Nanobody mutations against an Exophiala ABM domain protein

The target is an ABM domain-containing protein from the fungus Exophiala, and the sequence used may be just one domain of it.

Target sequence: MPIPVLVTVYPESDKVSRVEELVKWVTEEVRKNEPAVSDYRSYEGRGDEPEHTVFMIFFHIENEEELHKRKSLPHHQHIAKVTDEEQLMRRPLKYVVLNGLTQWSR

The site combines a helical stretch from His68 to Asp84, the following loop from Met89 to Leu93, strand residues Lys94 and Tyr95, and Glu12 from another loop. The binder is a 123-residue nanobody, numbered sequentially rather than by an antibody scheme.

Starting nanobody: QVQLVESGGGLVQAGGSLRLSCAASGRPLSIYYMGWFRQAPGKERESVAAISWNGGITHYADSVKGRFTISRDNSKNTVYLQMNSLKPEDTAVYYCAALDSFGSFRAGWFDYWGQGTQVTVSS

Co-folded model of the target and the binder:
Amino acid sequence: MPIPVLVTVYPESDKVSRVEELVKWVTEEVRKNEPAVSDYRSYEGRGDEPEHTVFMIFFHIENEEELHKRKSLPHHQHIAKVTDEEQLMRRPLKYVVLNGLTQWSR
Amino acid sequence: QVQLVESGGGLVQAGGSLRLSCAASGRPLSIYYMGWFRQAPGKERESVAAISWNGGITHYADSVKGRFTISRDNSKNTVYLQMNSLKPEDTAVYYCAALDSFGSFRAGWFDYWGQGTQVTVSS
Repeated sequence: MPIPVLVTVYPESDKVSRVEELVKWVTEEVRKNEPAVSDYRSYEGRGDEPEHTVFMIFFHIENEEELHKRKSLPHHQHIAKVTDEEQLMRRPLKYVVLNGLTQWSR
Repeated sequence: QVQLVESGGGLVQAGGSLRLSCAASGRPLSIYYMGWFRQAPGKERESVAAISWNGGITHYADSVKGRFTISRDNSKNTVYLQMNSLKPEDTAVYYCAALDSFGSFRAGWFDYWGQGTQVTVSS
């Protein structure tokens, strides 16, 4: 069964637009090059202060092996390099594998 | 939880070499961005070197470039620091650290730390 994953991205307050560009770019790279990924959505989250801005990326992936293997893909290597070189993050990117708890819809 | 244990420290004369090892247990090292840091007495801990999950990206402090090499062997769950042309100012406790995220060279971002191994370089 595909596993749900949540990624949270913590841009520096003066780097939000640049990180948004990268989120959009990597979204397309994932669509093109990661067939193991499905139900991919990304969101900008805002807090009380502009320096609390986050991006949240939710997706399913076929299994944990695929989650580890994707780190070696060129677009993930590129993101890792750019975020470090341009000092884009105020905190390390966080990802968690989720377990379903509750669900309903209207 | 990953557990990290450093080894390979010791006393060496200036100009000599040492190879530090960092053995990981509890979790596969392949999921971590890894770093080496050092702390001399009375000084703040400073970054030395870092290496991405597959070794494709490495970083070095300016003070060690050309002399130190970070490497990893994920099949042995181990990270290495080859230290050549050692100087007395390299004397410090050396720490291995792991980060479950995308890479950064900042000590404050690393989640898991070893207990350290002493390196002493005599003049």

Every structure here is computed, and every gain, loss or tie is an estimate from calculation rather than a measurement. Each mutant is made from the best design so far, the template, and compared with it. Mutations are always in the nanobody, and the residues it contacts are the target's.

1. I31W changes CDR1. The starting design has no reliable docked position, so Ile31 has no assignable partners. The mutant is predicted to bind better and becomes the template. Trp31 lies against target His68, and its backbone hydrogen-bonds to Lys71. The broad indole probably gives the loop a surface to settle on.

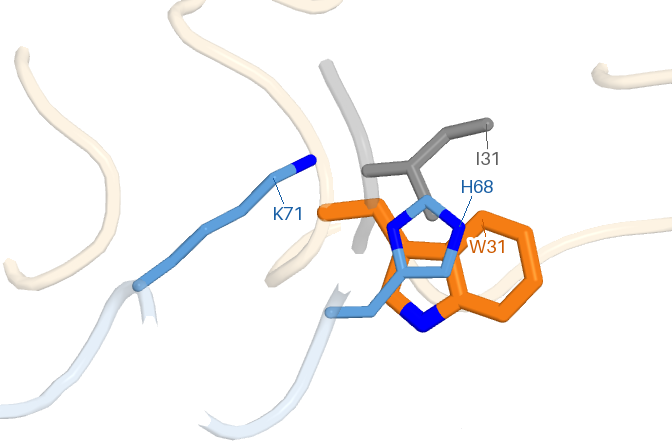
I31W beside target His68 and Lys71, with the old side chain in gray, the new one in orange and target residues in blue. These views use one predicted model apiece and draw its polar contacts as dashes; the text follows the consensus of the predictions, so the two can differ.

2. L99G removes a CDR3 side chain that rests on target Pro92. Predicted affinity is lower, and the model no longer settles on a dependable arrangement. Losing a hydrophobic contact while making the loop more flexible could account for both.

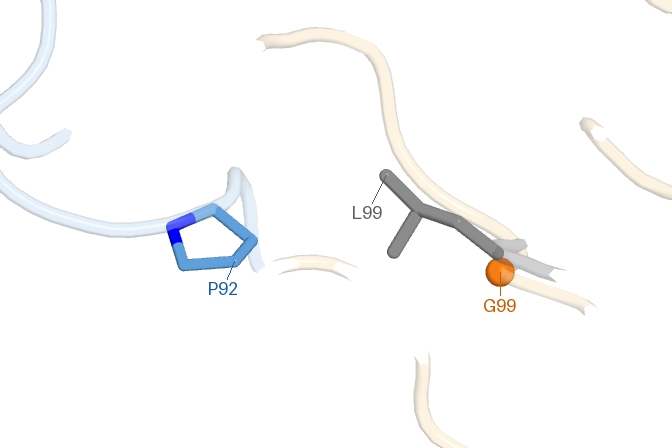
L99G with target Pro92.

3. S104G trims a CDR3 serine that only grazes target Asp84. This mutant ranks higher and is carried forward. Gly104 is just as peripheral, but nanobody His59 now leans on Asp84, while nanobody Arg106 loses its hydrogen bond to the Met89 backbone. Glycine may let the loop turn more comfortably, an indirect effect the contacts cannot establish.

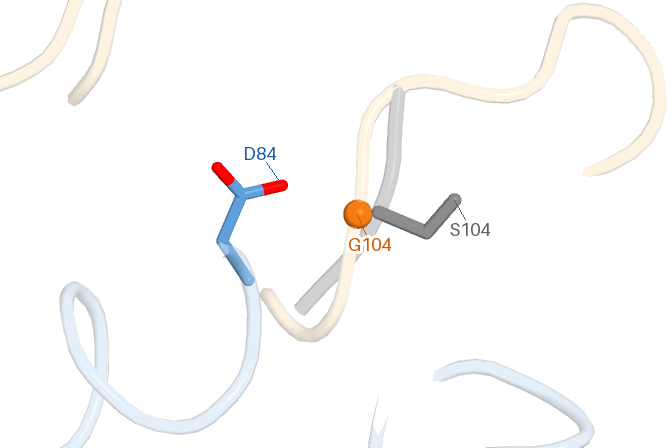
S104G with target Asp84.

4. N54Y replaces a CDR2 asparagine that hydrogen-bonds to target Gln77. The mutation is predicted to stabilize the complex and joins the template. Tyr54 sits against Ser72 instead. Elsewhere in the nanobody, Ile57 reaches Asp84 and Arg106 regains the Met89 backbone, though Phe102 leaves Thr83. A ring laid on the helix seems worth more than the exposed hydrogen bond.

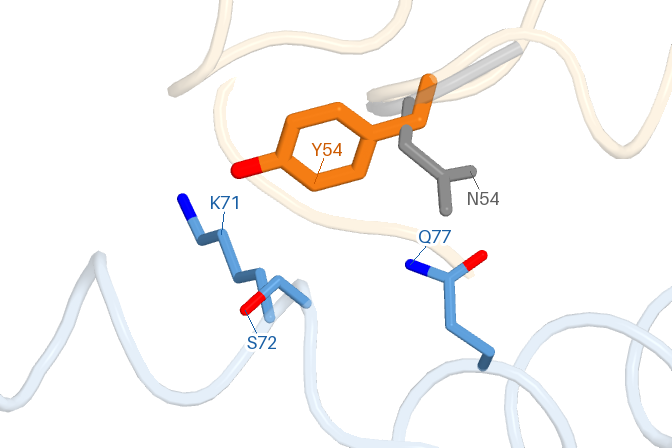
N54Y with target Lys71, Ser72 and Gln77.

5. W31S shrinks the tryptophan that covers target His68 and bonds through its backbone to Lys71. The mutant is predicted to bind far worse. Ser31 keeps the backbone bond but loses His68, and nanobody Ile57 slips off Asp84. The benefit of this position apparently lies in the side chain.

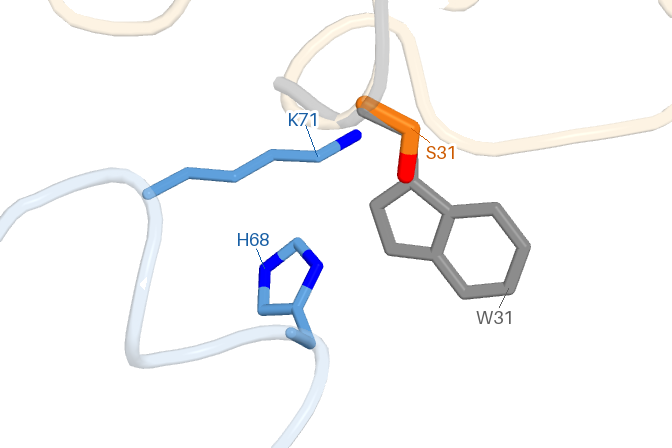
W31S with target His68 and Lys71.

6. W31Y puts a different aromatic in place of the indole that meets target His68, beside the backbone bond to Lys71. Predicted affinity falls sharply. Tyr31 retains both contacts, yet in CDR3, Phe102 and Arg106 lose their hydrogen bonds to the backbone of Leu93 and Met89. Perhaps the smaller ring seats the whole nanobody differently.

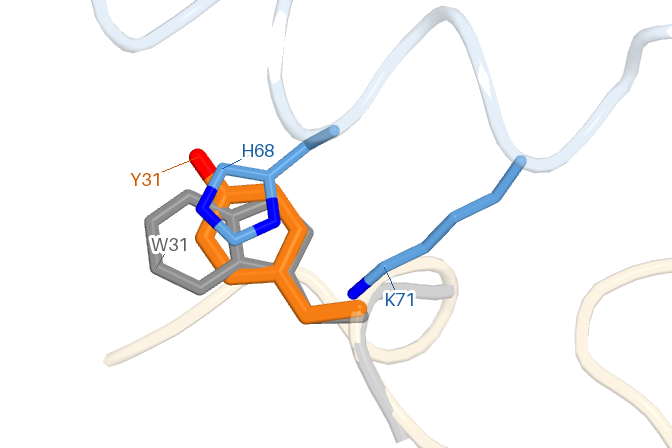
W31Y with target His68 and Lys71.

7. F105L exchanges the CDR3 ring lying against target Asp84 for a branched aliphatic group. This is predicted to destabilize the complex substantially. Leu105 finds no lasting partner, and nanobody Arg106 loses its bond to Met89. Hydrophobicity alone seems insufficient, with the reach and shape of the ring probably mattering.

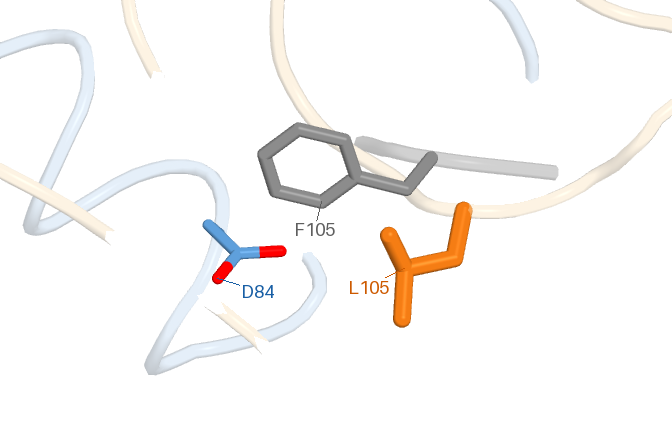
F105L with target Asp84.

8. W53Y alters the CDR2 tryptophan that spans target Lys71 and Ala80. The mutant ranks lower. Tyr53 holds Lys71 but not Ala80, and a new hydrogen bond from nanobody Asp100 to Tyr95 does not compensate. Bridging the two residues likely takes the larger ring system.

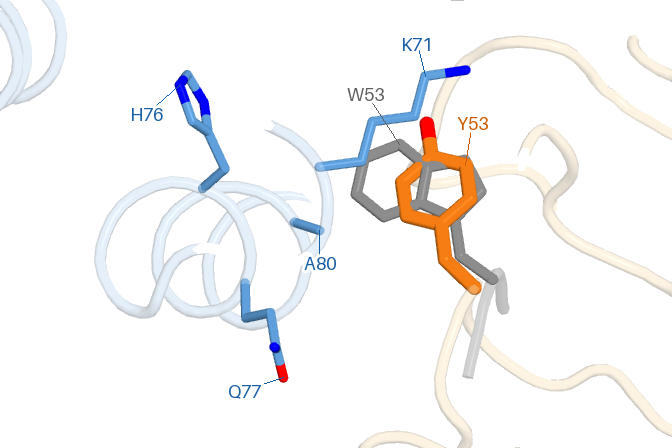
W53Y with target Lys71, His76, Gln77 and Ala80.

9. W109I replaces a CDR3 tryptophan that covers target Met89, Arg90, Arg91 and Pro92. The mutant is predicted to bind worse. Ile109 reaches only Pro92, and nanobody Arg106 loses both its Glu12 salt bridge and its bond to Met89. A few contacts appear elsewhere, but a compact side chain apparently cannot replace a flat face laid along this loop.

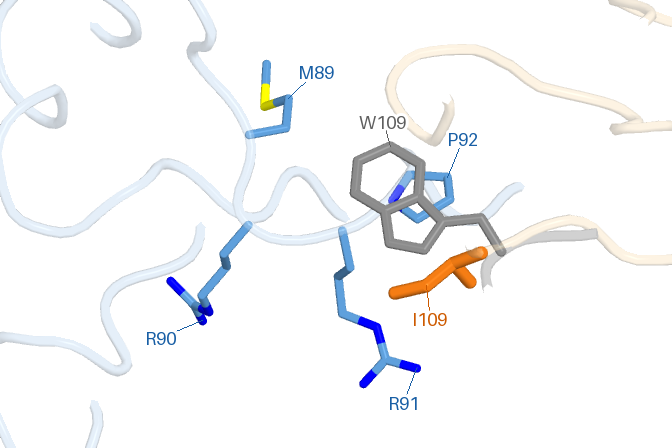
W109I with target Met89, Arg90, Arg91 and Pro92.

10. S101A removes the hydroxyl from a CDR3 serine that hydrogen-bonds to the backbone of target Leu93. Predicted affinity is essentially unchanged, and the template keeps serine. Ala101 nestles against Pro92 and Lys94, while nanobody Leu99 and Phe102 lose Pro92 and Ile79, respectively. The new packing may roughly offset those losses and the missing bond.

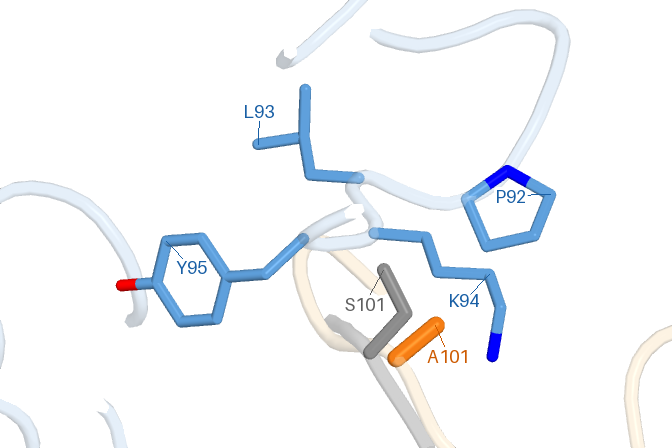
S101A with target Pro92, Leu93, Lys94 and Tyr95.

11. F105Y adds a hydroxyl to the ring resting on target Asp84. This mutant ranks below the template. Tyr105 only brushes Asp84 and Gln87, and nanobody Phe102 loses its Leu93 backbone bond and its Tyr95 contact. Keeping a ring costs less than leucine did, but the hydroxyl may keep it from seating properly.

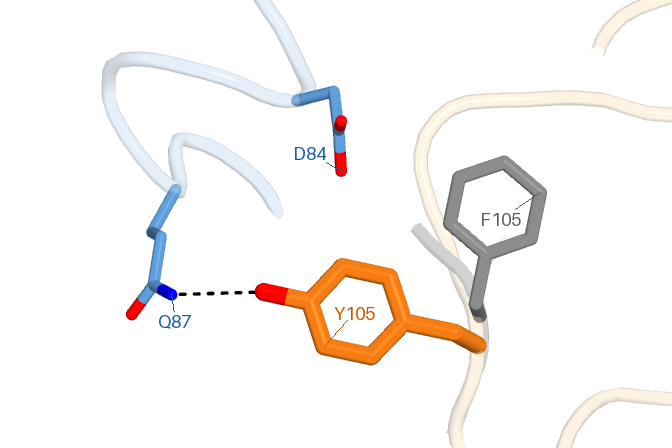
F105Y with target Asp84 and Gln87.

12. G103L adds a side chain to a CDR3 glycine that makes only glancing contact with target Thr83 and Met89. The mutation is predicted to destabilize the complex severely. Leu103 does press against Thr83, but nanobody Phe102 loses its backbone bond to Leu93, and Trp109 loses Met89. The added bulk probably displaces the loop, so one new contact costs several established ones.

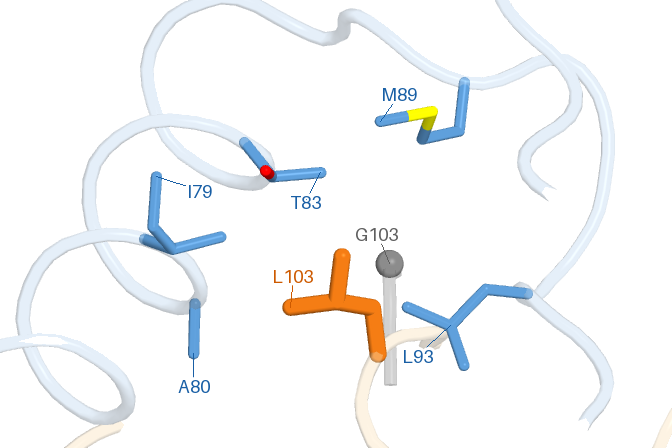
G103L with target Ile79, Ala80, Thr83, Met89 and Leu93.

13. S is the replacement in F105S, which exchanges the ring against target Asp84 for a small polar group. Predicted affinity is much lower. Ser105 has no consistent contact, and nanobody Phe102 again loses its Leu93 bond and Tyr95 packing. Taken with leucine and tyrosine, this suggests that a plain phenyl ring both meets the helix and supports the neighboring part of CDR3.

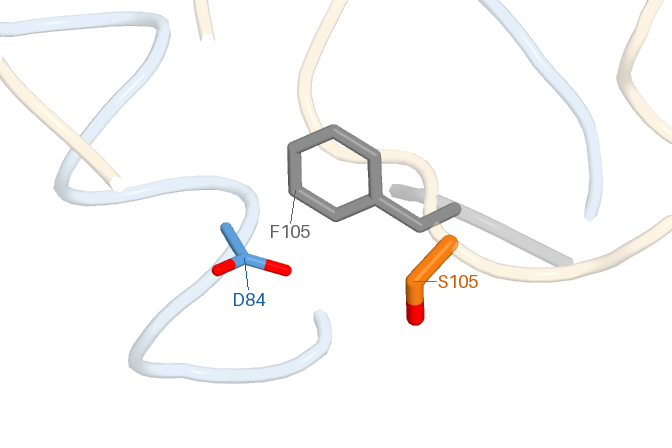
F105S with target Asp84.

14. W53D puts a negative charge where the indole bridges target Lys71 and Ala80. The mutant is predicted to bind worse, although Asp53 forms a salt bridge with Lys71. Nanobody Phe102 shifts toward Lys71, giving up Ile79, Ala80 and its Leu93 backbone bond. As with tyrosine, coverage of the helix shrinks, and an ion pair that must compete with water probably cannot repay that.

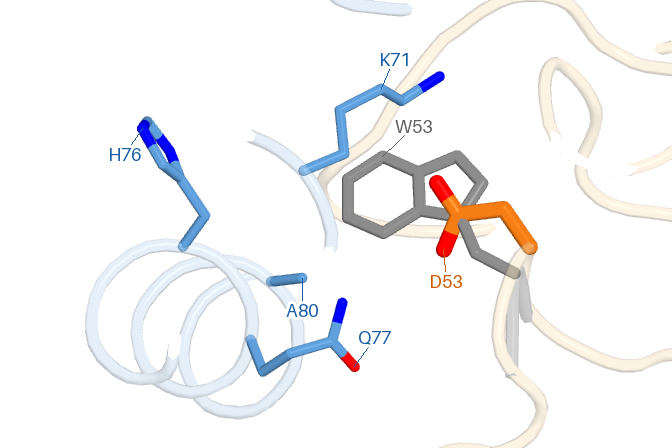
W53D with target Lys71, His76, Gln77 and Ala80.

15. I57P changes a CDR2 isoleucine that touches target Ala80, Lys81 and Asp84. The complex is predicted to be less stable. Pro57 makes no persistent contact, nanobody His59 loses its hydrogen bond and packing with Asp84, and the Phe102 bond to Leu93 also goes. Proline has less reach and restricts the backbone, and either could pull this segment from the helix.

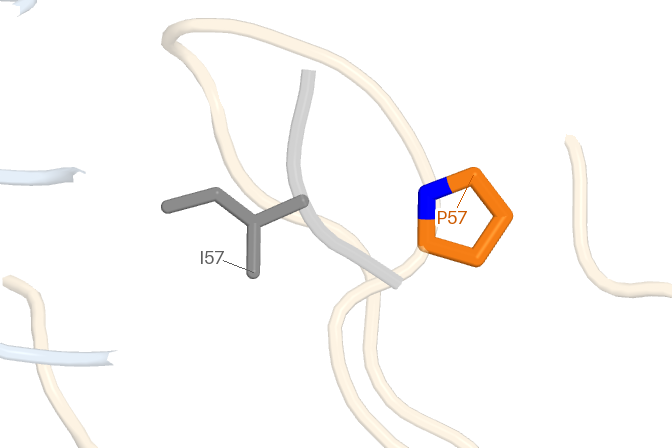
I57P, with the old nanobody overlaid on the new pose and no target residue near enough to draw.

16. G103E places a carboxylate on the glycine that skims target Thr83 and Met89. It ranks far lower. Glu103 lies against Asp84, bringing like charges together, and the nanobody loses the Phe102 bond to Leu93 and the Arg106 salt bridge to Glu12. Repulsion may contribute, but neutral leucine also fared badly, so lack of room or a need for glycine's backbone freedom is the likelier shared cause.

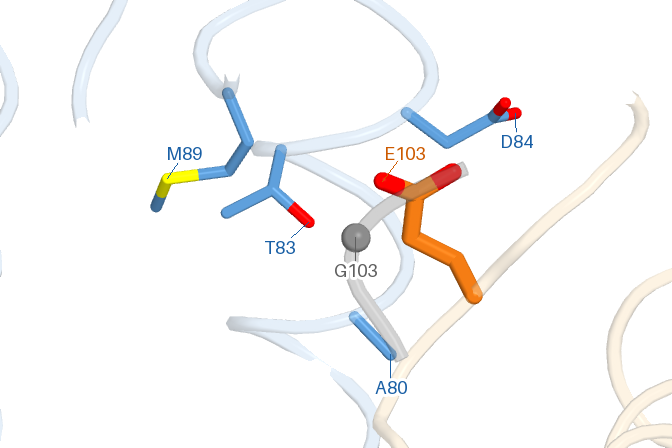
G103E with target Ala80, Thr83, Asp84 and Met89.

17. W31N substitutes an amide for the indole that lies on target His68, next to the backbone bond to Lys71. Predicted binding is much weaker. Asn31 hydrogen-bonds to His68 and keeps the Lys71 bond, but nanobody Ile57 and Phe105 both leave Asp84, and Arg106 leaves Met89. With serine and tyrosine also falling short, the full indole surface seems to be what counts.

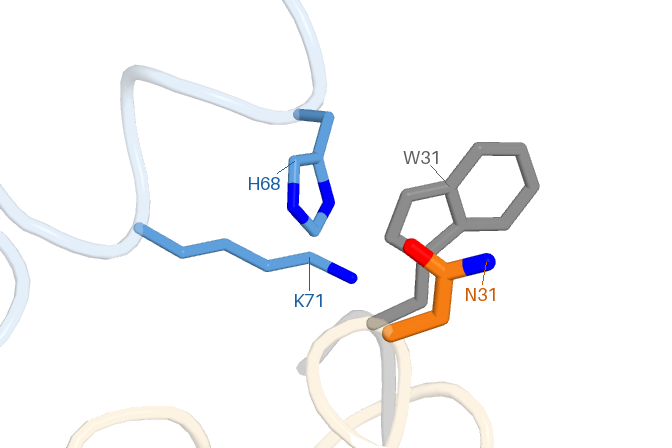
W31N with target His68 and Lys71.

18. Y33F removes the hydroxyl from a CDR1 tyrosine in slight contact with target Ala80. Predicted affinity is higher, and this becomes the template. Phe33 remains marginal, but nanobody Trp53 now also meets His76. The Ile57 contact with Asp84 and the salt bridge from nanobody Asp100 to Lys71 disappear, so neither looks essential. Dropping the hydroxyl may let Trp53 settle closer, though the contacts explain the gain only partly.

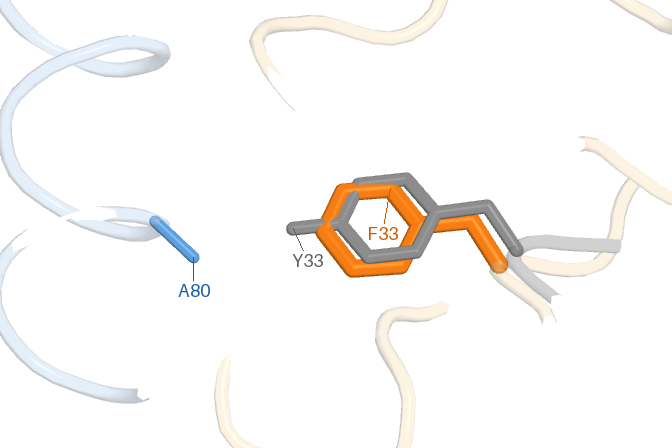
Y33F with target Ala80.

19. F102W enlarges the CDR3 ring that sits among target Ile79, Ala80, Leu93 and Tyr95, with its backbone hydrogen-bonded to that of Leu93. The mutant is predicted to bind worse. Trp102 still touches Leu93 but turns toward Arg70, Lys71 and His76, losing its other partners and the backbone bond. Nanobody Asp100 picks up Lys71 and Tyr95 without making up the difference. The indole is probably too large for the hydrophobic niche that phenylalanine fills.

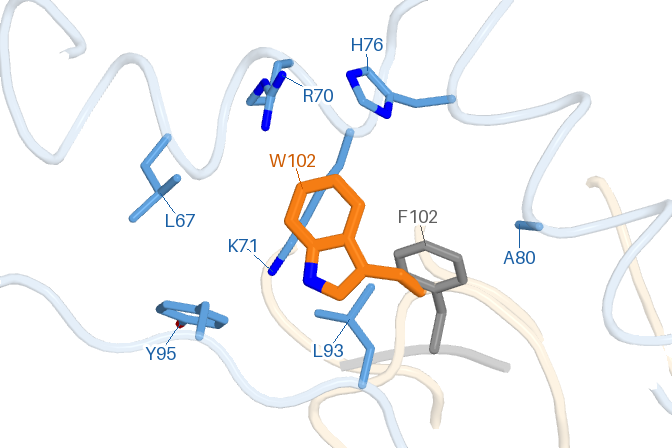
F102W with target Leu67, Arg70, Lys71, His76, Ala80, Leu93 and Tyr95.

The best design is I31W+Y33F+N54Y+S104G. It ranks far above the start, and its interface is modelled with confidence.

Final nanobody: QVQLVESGGGLVQAGGSLRLSCAASGRPLSWYFMGWFRQAPGKERESVAAISWYGGITHYADSVKGRFTISRDNSKNTVYLQMNSLKPEDTAVYYCAALDSFGGFRAGWFDYWGQGTQVTVSS

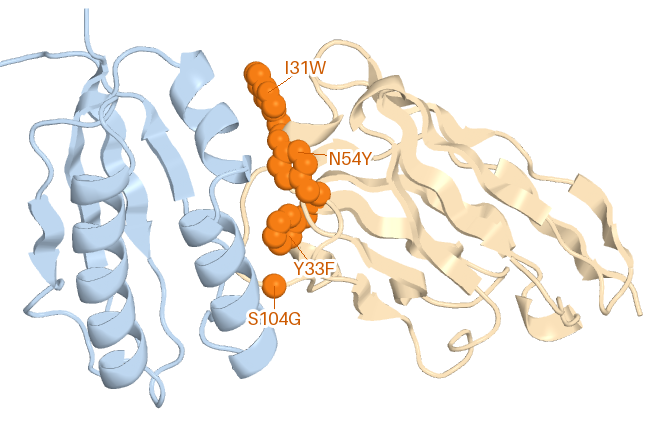
The final complex, with the target in pale blue, the nanobody in pale orange and side chains that differ from the start as orange spheres.

Against this target, the predictions favor aromatic side chains matched in size to each patch. Along the helical stretch, that means nanobody Trp31 on His68, Trp53 across Lys71, His76 and Ala80, and Tyr54 on Ser72. Nanobody Ile57 covers Ala80 and Lys81, while His59 and Phe105 meet Asp84. Phenylalanine is preferred to tyrosine at nanobody positions 33 and 105.

In CDR3, the models favor Phe102 between the target's helix and strand, with its backbone paired to Leu93. Nanobody Leu99 and Trp109 supply hydrophobic cover for Pro92 and its loop, and Arg106 links to Glu12 and the Met89 backbone. Glycine is favored at nanobody positions 103 and 104, and 101 accepts serine or alanine.

The predictions argue against shrinking the tryptophans, even in exchange for a hydrogen bond or salt bridge. They also disfavor enlarging Phe102, placing proline at 57 or glycine at 99, and adding bulk at 103, including an acid beside target Asp84.